# A minibinder for xanthine dehydrogenase from Actinomycetota

Target sequence: MTSDGTARDPTERTAAAWPTLGRRQPSDTGGPVSDSPSNDAIDPATDPACAVAHGDAPDPRVEDRELVAVYGTEVASYLLAWGRELGFRTVLVEPDPARVTLAHRAAADLITDDPRSLAVEAHTDVVVTDHHRDDLGPVMAPLVTGTPRWIGIMGSPRHAGPHGPALRAEGVDADLIATVQRPIGLDIGSKTPAEIALSTLAGLVADRAGRSGGFPSPSPEQATAASG

Starting binder: DELRERYSRYSYEELVYLLAAQAAGPGDPEREQAYRDRFAEFSYDELVEMGAAEARAIGDPEQREALLREAEEIIERYRRERRR

Predicted structure:
């Protein structure tokens, strides 16, 4: 494999202390959605999520997270930049070096032109940001067969996506093809690249937490908190 | 290679300023500062390669030379501001 990029052997990646110093600790995305008992002790200073938001408790490290954006689109630049702030280790896969911008380089911990060079892991989320590329099958196949935590592809919910036939042509099992999520992102009416990235990342955070995403209903105990 | 040599003539601080200006685009000083903060987290060799790689990816030689001229203008602006 000859890569014109500066990609390193991905098997040398670790979750810790990469040379991209200044990675910000994300806000606690695994913080509890409150269904706590109501009483007078439920003030902002004692609520764990509130304590983190106010800087009153250490920001807990999230579990290892990796985000792979596939193709160097404007959506990918937002996914990588905001994913980094959310504690994801960020990777860009883009076979065409002319599509890699400085915004991508600022946000990605690793950039590669070859998806086969990645060690896709069980904590990896993969977001395919362009379904119009001629190399969709060859690029997606190693990512799908690496069995990531989650893989999705952008596209209209009104039509079957092109990834099914493309992956079949690569010999990928139907069961693995069926794991590819489409459409993706929370249903927020997203229209701009930034909004699309926002809906996708919020969806991934919710999915990792086992939640559907959306404003939760108050608990019955919160509705009666003044009685304590 | 020749593009890496060209970018290696800039100092670390000049590369941070240059790449941030190019990434942010015109007219947004807060965005440009955010990029300066981010690019300051990379090593000198990484910043040199970032500049060279962007120029290398441009296929049209005239467009590539225009990017290189823009880079020189941005660096000259930085140098003038530092001399005050």
């Amino acid at each position: 494999m000859t890569s014109d990029g500066t990609a390193r052997d991905p098997t040398e990646r670790t979750a810790a202390a990469w040379p991209t110093l200044g990675r910000r600790q994300p806000s606690d995305t695994g913080g509890p959605v409150s269904d706590s008992p109501s009483n007078d002790a439920i003030d902002p200073a004692t609520d764990p999520a509130c304590a983190v938001a106010h800087g009153d408790a250490p920001d807990p490290r999230v579990e290892d997270r990796e985000l792979v954006a596939v193709y160097g689109t404007e959506v990918a630049s937002y996914l990588l930049a905001w994913g980094r702030e959310l504690g994801f280790r960020t990777v860009l896969v883009e076979p065409d070096p002319a599509r890699v911008t400085l915004a991508h380089r600022a946000a990605a911990d690793l950039i590669t032109d070859d998806p086969r060079s990645l060690a896709v892991e069980a904590h990896t989320d993969v977001v395919v940001t362009d379904h119009h590329r001629d190399d969709l099958g060859p690029v997606m196949a190693p990512l799908v067969t690496g069995t990531p935590r989650w893989i999705g592809i952008m596209g209209s919910p009104r039509h079957a996506g092109p990834h099914g036939p493309a992956l079949r042509a690569e010999g990928v099992d139907a069961d693995l093809i069926a794991t590819v999520q489409r459409p993706i992102g929370l249903d927020i009416g997203s229209k701009t690249p930034a909004e699309i990235a926002l809906s996708t990342l919020a969806g991934l955070v919710a999915d990792r937490a086992g939640r559907s995403g959306g404003f939760p209903s108050p608990s019955p105990e919160q509705a009666t908190a003044a009685s304590g | 290679d020749e593009l890496r040599e060209r970018y290696s003539r800039y100092s670390y601080e000049e590369l941070v300023y240059l790449l941030a200006a190019q990434a942010a685009g015109p007219g947004d000083p807060e965005r440009e500062q955010a990029y300066r903060d981010r690019f300051a987290e990379f090593s000198y060799d990484e910043l040199v390669e970032m500049g060279a790689a962007e120029a290398r990816a441009i296929g049209d030689p005239e467009q590539r030379e225009a990017l290189l001229r823009e880079a020189e203008e941005i660096i000259e602006r930085y140098r003038r501001e530092r001399r005050r």

All structures and outcomes here are computed predictions, not experimental measurements.

## The binder face toward target A98 and L102

Q: Binder A57, in helix 4, rests against target A98. What does A57L do?

A: It is predicted to impair binding severely. The mutant finds no reliable placement, perhaps because leucine needs more room than alanine. The starting design remains the incumbent, the best so far and the basis for the next mutant.

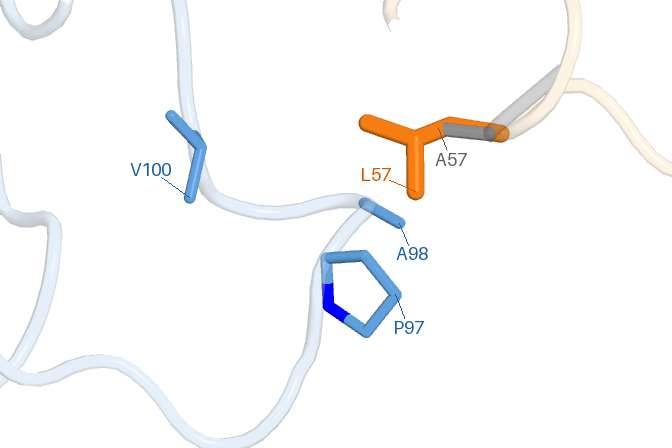
A57L beside target P97, A98 and V100, with the old side chain gray, the new one orange and target residues blue. Throughout, dashed lines are the polar contacts of just the one model drawn; only those that persist from model to model count as bonds in the text.

Q: Binder L19, in helix 2, touches target L102, while E76, in helix 5, has no lasting target contact. How does L19F with E76A fare?

A: The pair comes out far behind in the prediction, with no dependable binding position. An aromatic ring may crowd L102, but either mutation could be responsible.

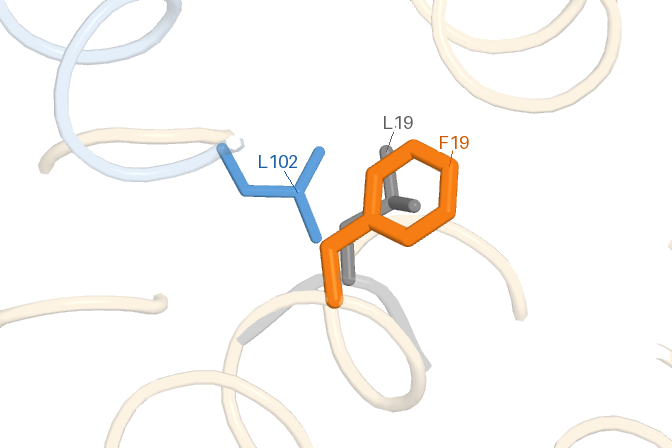
L19F beside target L102.

Q: Binder E54, in helix 4, also lies against target L102. What happens with E54H?

A: This mutation is predicted to improve binding, and the mutant becomes the incumbent. The binder adopts a different pose, with H54 still against L102. A mostly neutral ring plausibly suits this greasy neighbor better than a charged carboxylate.

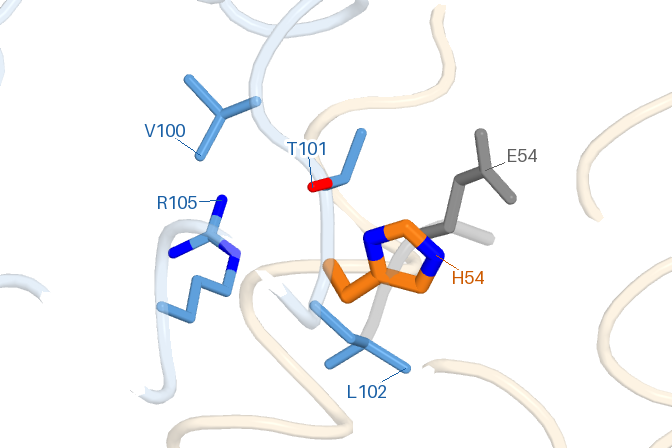
E54H among target V100, T101, L102 and R105.

## Helices 3 and 4 along target P97 to A106

Q: Binder Y35, in helix 3, contacts target A103 and A106, and A53, in helix 4, grazes target R105. What comes of Y35L with A53E?

A: The mutant comes out ahead in the prediction, and both mutations join H54 in the incumbent. L35 only brushes A106, and E53 still just grazes R105. The gains appear elsewhere as the binder shifts: its A23 meets target A103, and its R31 hydrogen-bonds to target S77 and Y78. Removing the bulky tyrosine may allow this seating, though neither mutation is tested alone.

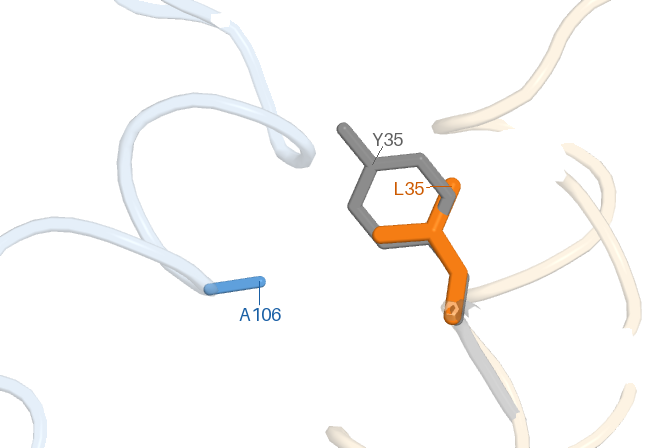
Y35L beside target A106.

Q: In this incumbent, binder A57 sits against target P97. How does A57L fare here?

A: It is predicted to be harmful and is not kept. Leucine still touches P97, but the binder moves, and its H54 loses a hydrogen bond to the backbone of target V100. Both results at position 57 suggest that a small side chain lets helix 4 settle close.

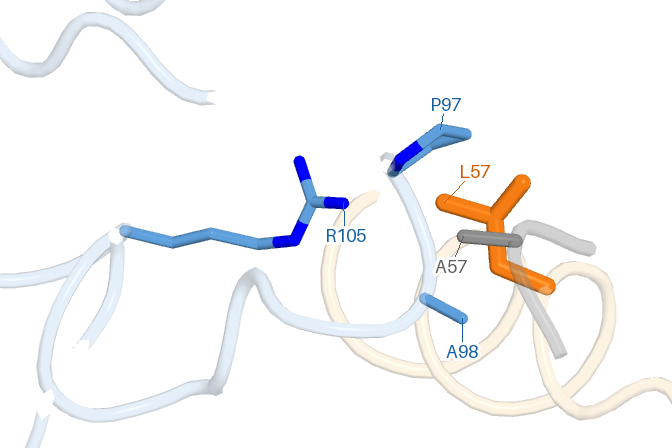
A57L near target P97, A98 and R105.

Q: Binder E41, in helix 3, has no regular target partner, and E53 just reaches target R105. What about E41L with E53K?

A: Together they are predicted to impair binding greatly, and no convincing complex forms. Lysine could repel R105, although the effect of E41L cannot be separated out.

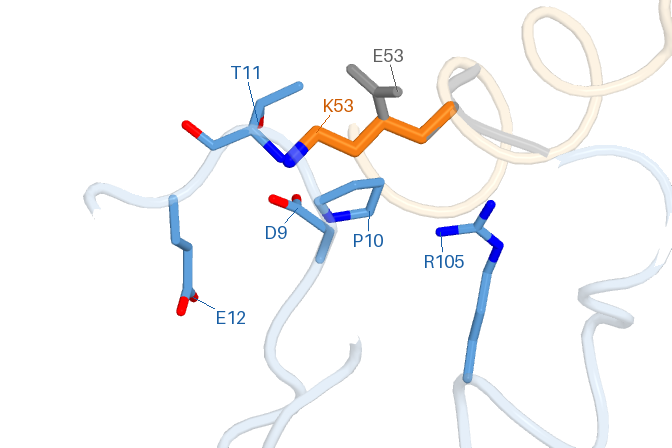
E53K with target D9, P10, T11, E12 and R105.

Q: What if E53W alone replaces that binder glutamate at the edge of target R105?

A: The prediction puts this mutant far behind. Tryptophan does lie against R105, but the pose shifts and binder H54 loses its bond to the target V100 backbone. The added contact seems to come at the expense of the overall fit.

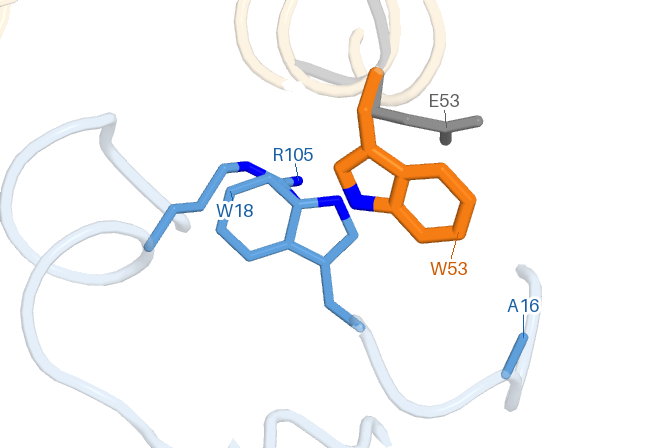
E53W with target A16, W18 and R105.

Q: Binder L19 leans on target L102, and M50, in helix 4, on target R105. What is the effect of L19F with M50I?

A: The combination is predicted to be harmful, so the incumbent stays. Both new residues keep those partners, yet the binder shifts and its R31 loses the hydrogen bond to target S77. Either the larger ring or the branched, less flexible isoleucine could disturb the seating.

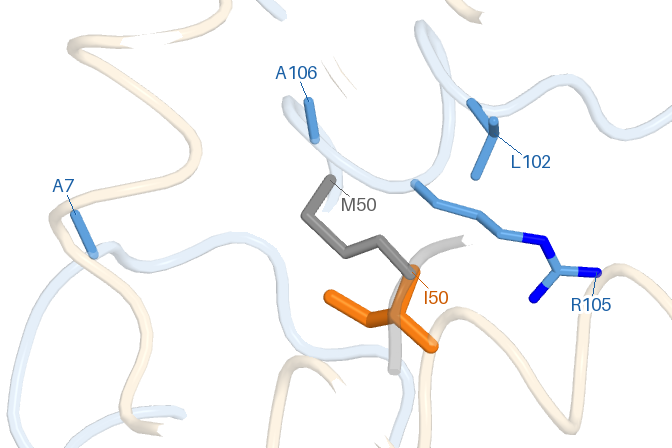
M50I with target A7, L102, R105 and A106.

Q: Binder H54 hydrogen-bonds to the backbone of target V100 and touches T101 and L102. Binder L67, in helix 5, makes no consistent target contact. How does H54E with L67F do?

A: It comes out a long way behind in the prediction. E54 retains only L102, and F67 gains no partner. As the pose moves, binder R31 loses its bond to target S77 and its packing against Y78, and binder A57 leaves target P97. The lost histidine contacts are a likely cause, though L67F may contribute.

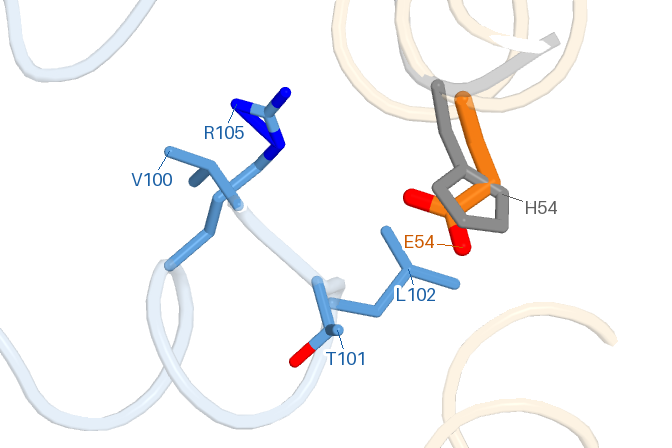
H54E among target V100, T101, L102 and R105.

## Helix 3, the next loop and helix 4, from target S77 to A106

Q: In helix 3, binder R31 hydrogen-bonds to target S77 and Y78 and lies against Y78. Binder R38 touches target A106 and bonds to its backbone, close to the like-charged target R84. What follows from R31M with R38W?

A: The pair is predicted to be very harmful, leaving no credible pose. Neither replacement can reproduce arginine's array of hydrogen-bond donors, but their separate costs are unknown.

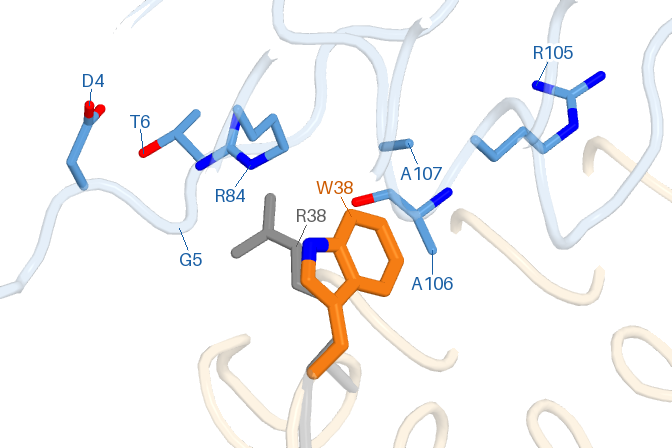
R38W near target R84, R105, A106 and A107.

Q: Binder F42, in the loop after helix 3, contacts target A106. What does F42W do?

A: It is predicted to impair binding sharply. The mutant has no well-defined position on the target, suggesting that the space beside A106 takes a phenyl ring but not the larger indole.

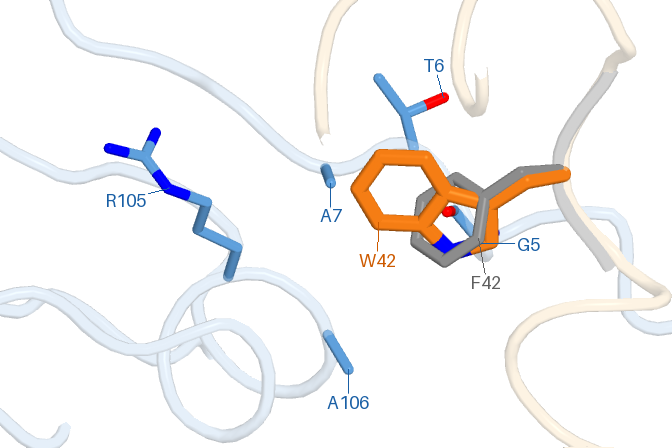
F42W near target G5, T6, A7, R105 and A106.

Q: What does H54E do by itself, at the binder position that meets target V100, T101 and L102?

A: This reversal comes out far behind in the prediction. Only the L102 contact survives at position 54. The binder shifts, its A23 leaves target A103, and its R31 loses both hydrogen bonds. Histidine can donate a hydrogen bond to a backbone carbonyl and charged glutamate cannot, which may explain why H54 helps hold the whole pose.

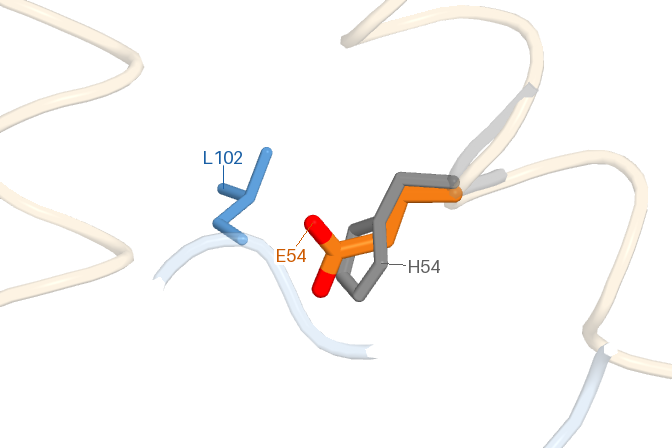
H54E beside target L102.

## Helix 3 near target R84 and A106

Q: Binder R38 bonds to the target A106 backbone near R84, and its neighbor F39 contacts target L102 and A106. How does R38D with F39N fare?

A: A large impairment of binding is predicted, with no reliable placement. Aspartate might attract R84, but it is short and cannot donate arginine's hydrogen bond, while asparagine removes a hydrophobic ring. Either loss could matter.

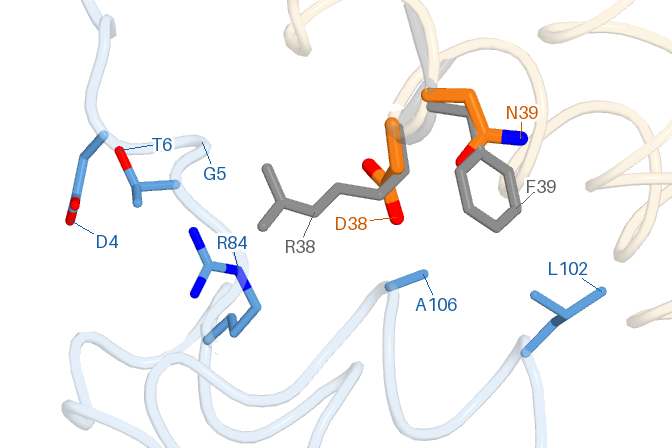
R38D and F39N near target R84, L102 and A106.

Q: What about R38E with E41L, changing the binder arginine on target A106 and the glutamate that lacks a steady partner?

A: These mutations are predicted to be strongly harmful, and the complex is left uncertain. A longer acid near target R84 does not rescue the mutant, though E41L again clouds the interpretation.

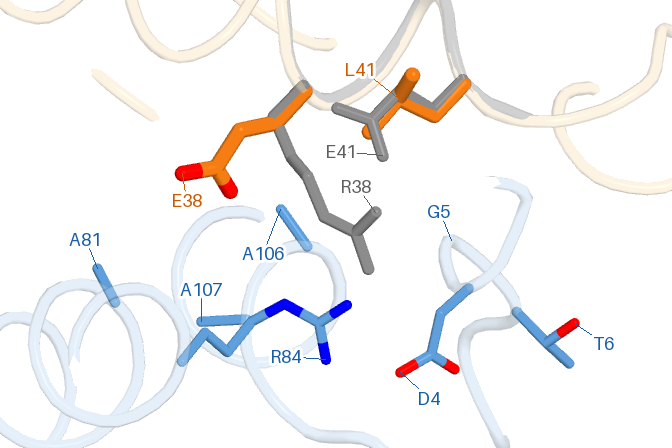
R38E and E41L near target A81, R84, A106 and A107.

Q: Binder E41 holds no persistent contact with the target. What does E41Q alone do?

A: It comes out behind in the prediction. Q41 has no partner either, but the pose shifts and binder R31 no longer lies against target Y78. The contacts at position 41 do not explain this, though its negative charge may matter indirectly.

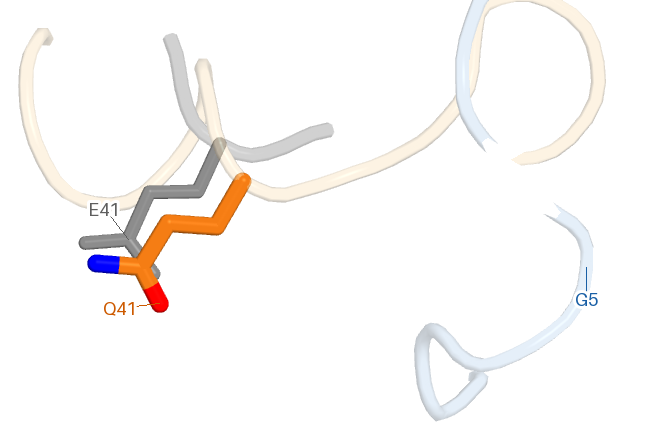
E41Q near target G5.

Q: Binder R38 touches target A106 and bonds to its backbone despite the nearby R84. What is the result of R38S?

A: Binding is predicted to be badly impaired, with no trustworthy pose. Serine removes the clash of like charges but is probably too short to reach A106.

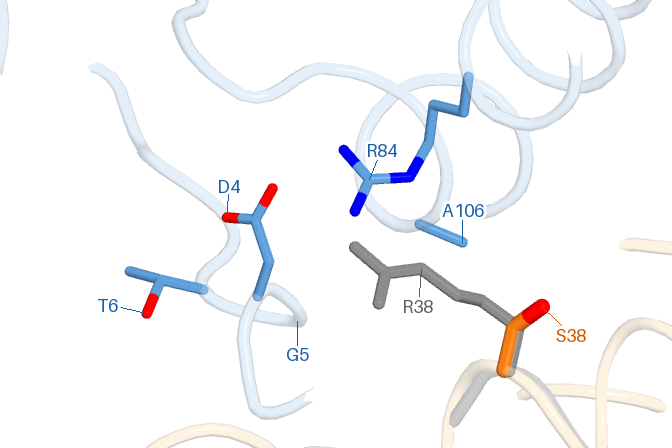
R38S near target R84 and A106.

Q: And R38K, which keeps a long, positive binder side chain at the position facing target A106?

A: Lysine is also predicted to be very harmful, giving no settled complex. Charge alone appears insufficient. Arginine's reach and its flat guanidinium group, with several hydrogen-bond donors, probably matter here.

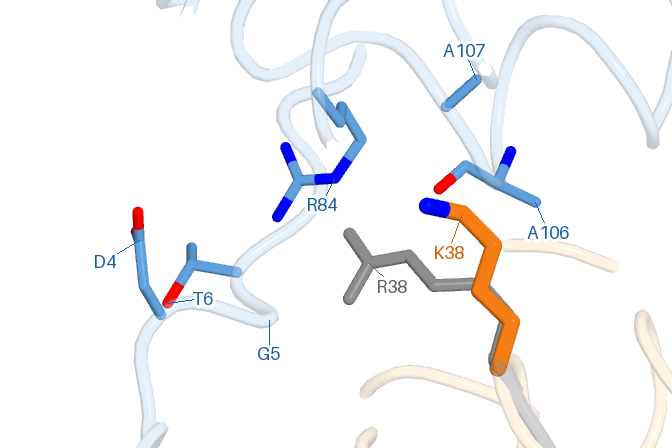
R38K near target R84, A106 and A107.

## What this target wants from a binder

The best design carries Y35L, A53E and E54H. It comes out ahead of the start in the prediction, and its interface is modelled with confidence.

Final binder: DELRERYSRYSYEELVYLLAAQAAGPGDPEREQALRDRFAEFSYDELVEMGAEHARAIGDPEQREALLREAEEIIERYRRERRR

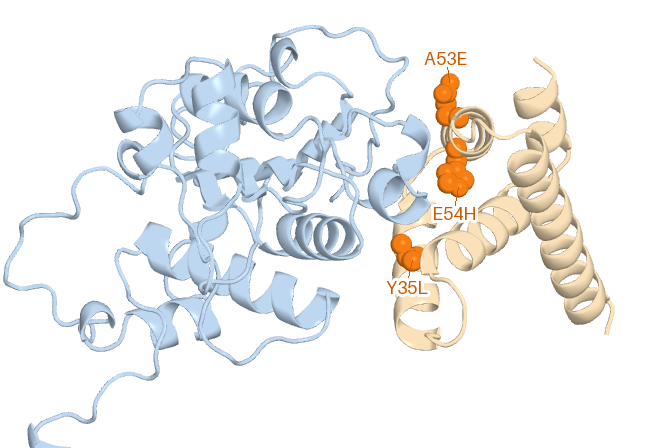
The whole final complex, with the target pale blue, the binder pale orange and side chains that differ from the start as orange spheres.

The predictions favor a snug, largely nonpolar cover over target L102, A103 and A106. Binder L19, Q22, A23, F39 and H54 surround L102, and A23 also meets A103. Binder F39 and F42 lie against A106, M50 against target R105, and the small A57 against target P97.

They also favor three hydrogen-bonding side chains on the binder: histidine at 54 for the target V100 backbone, arginine at 38 for the A106 backbone, and arginine at 31 for S77 and Y78. Single mutations support the first two, while R31 is changed only in a pair. L35 and E53 are favored together, although both make little direct contact.

The predictions argue against added bulk at binder positions 42, 53 and 57, against glutamate at 54, and against neutralizing E41 to glutamine. Phenylalanine at 19 is suspect but never tested alone. Above all, they favor keeping R38: despite the like charge of target R84 nearby, every mutant that replaces it loses a dependable pose.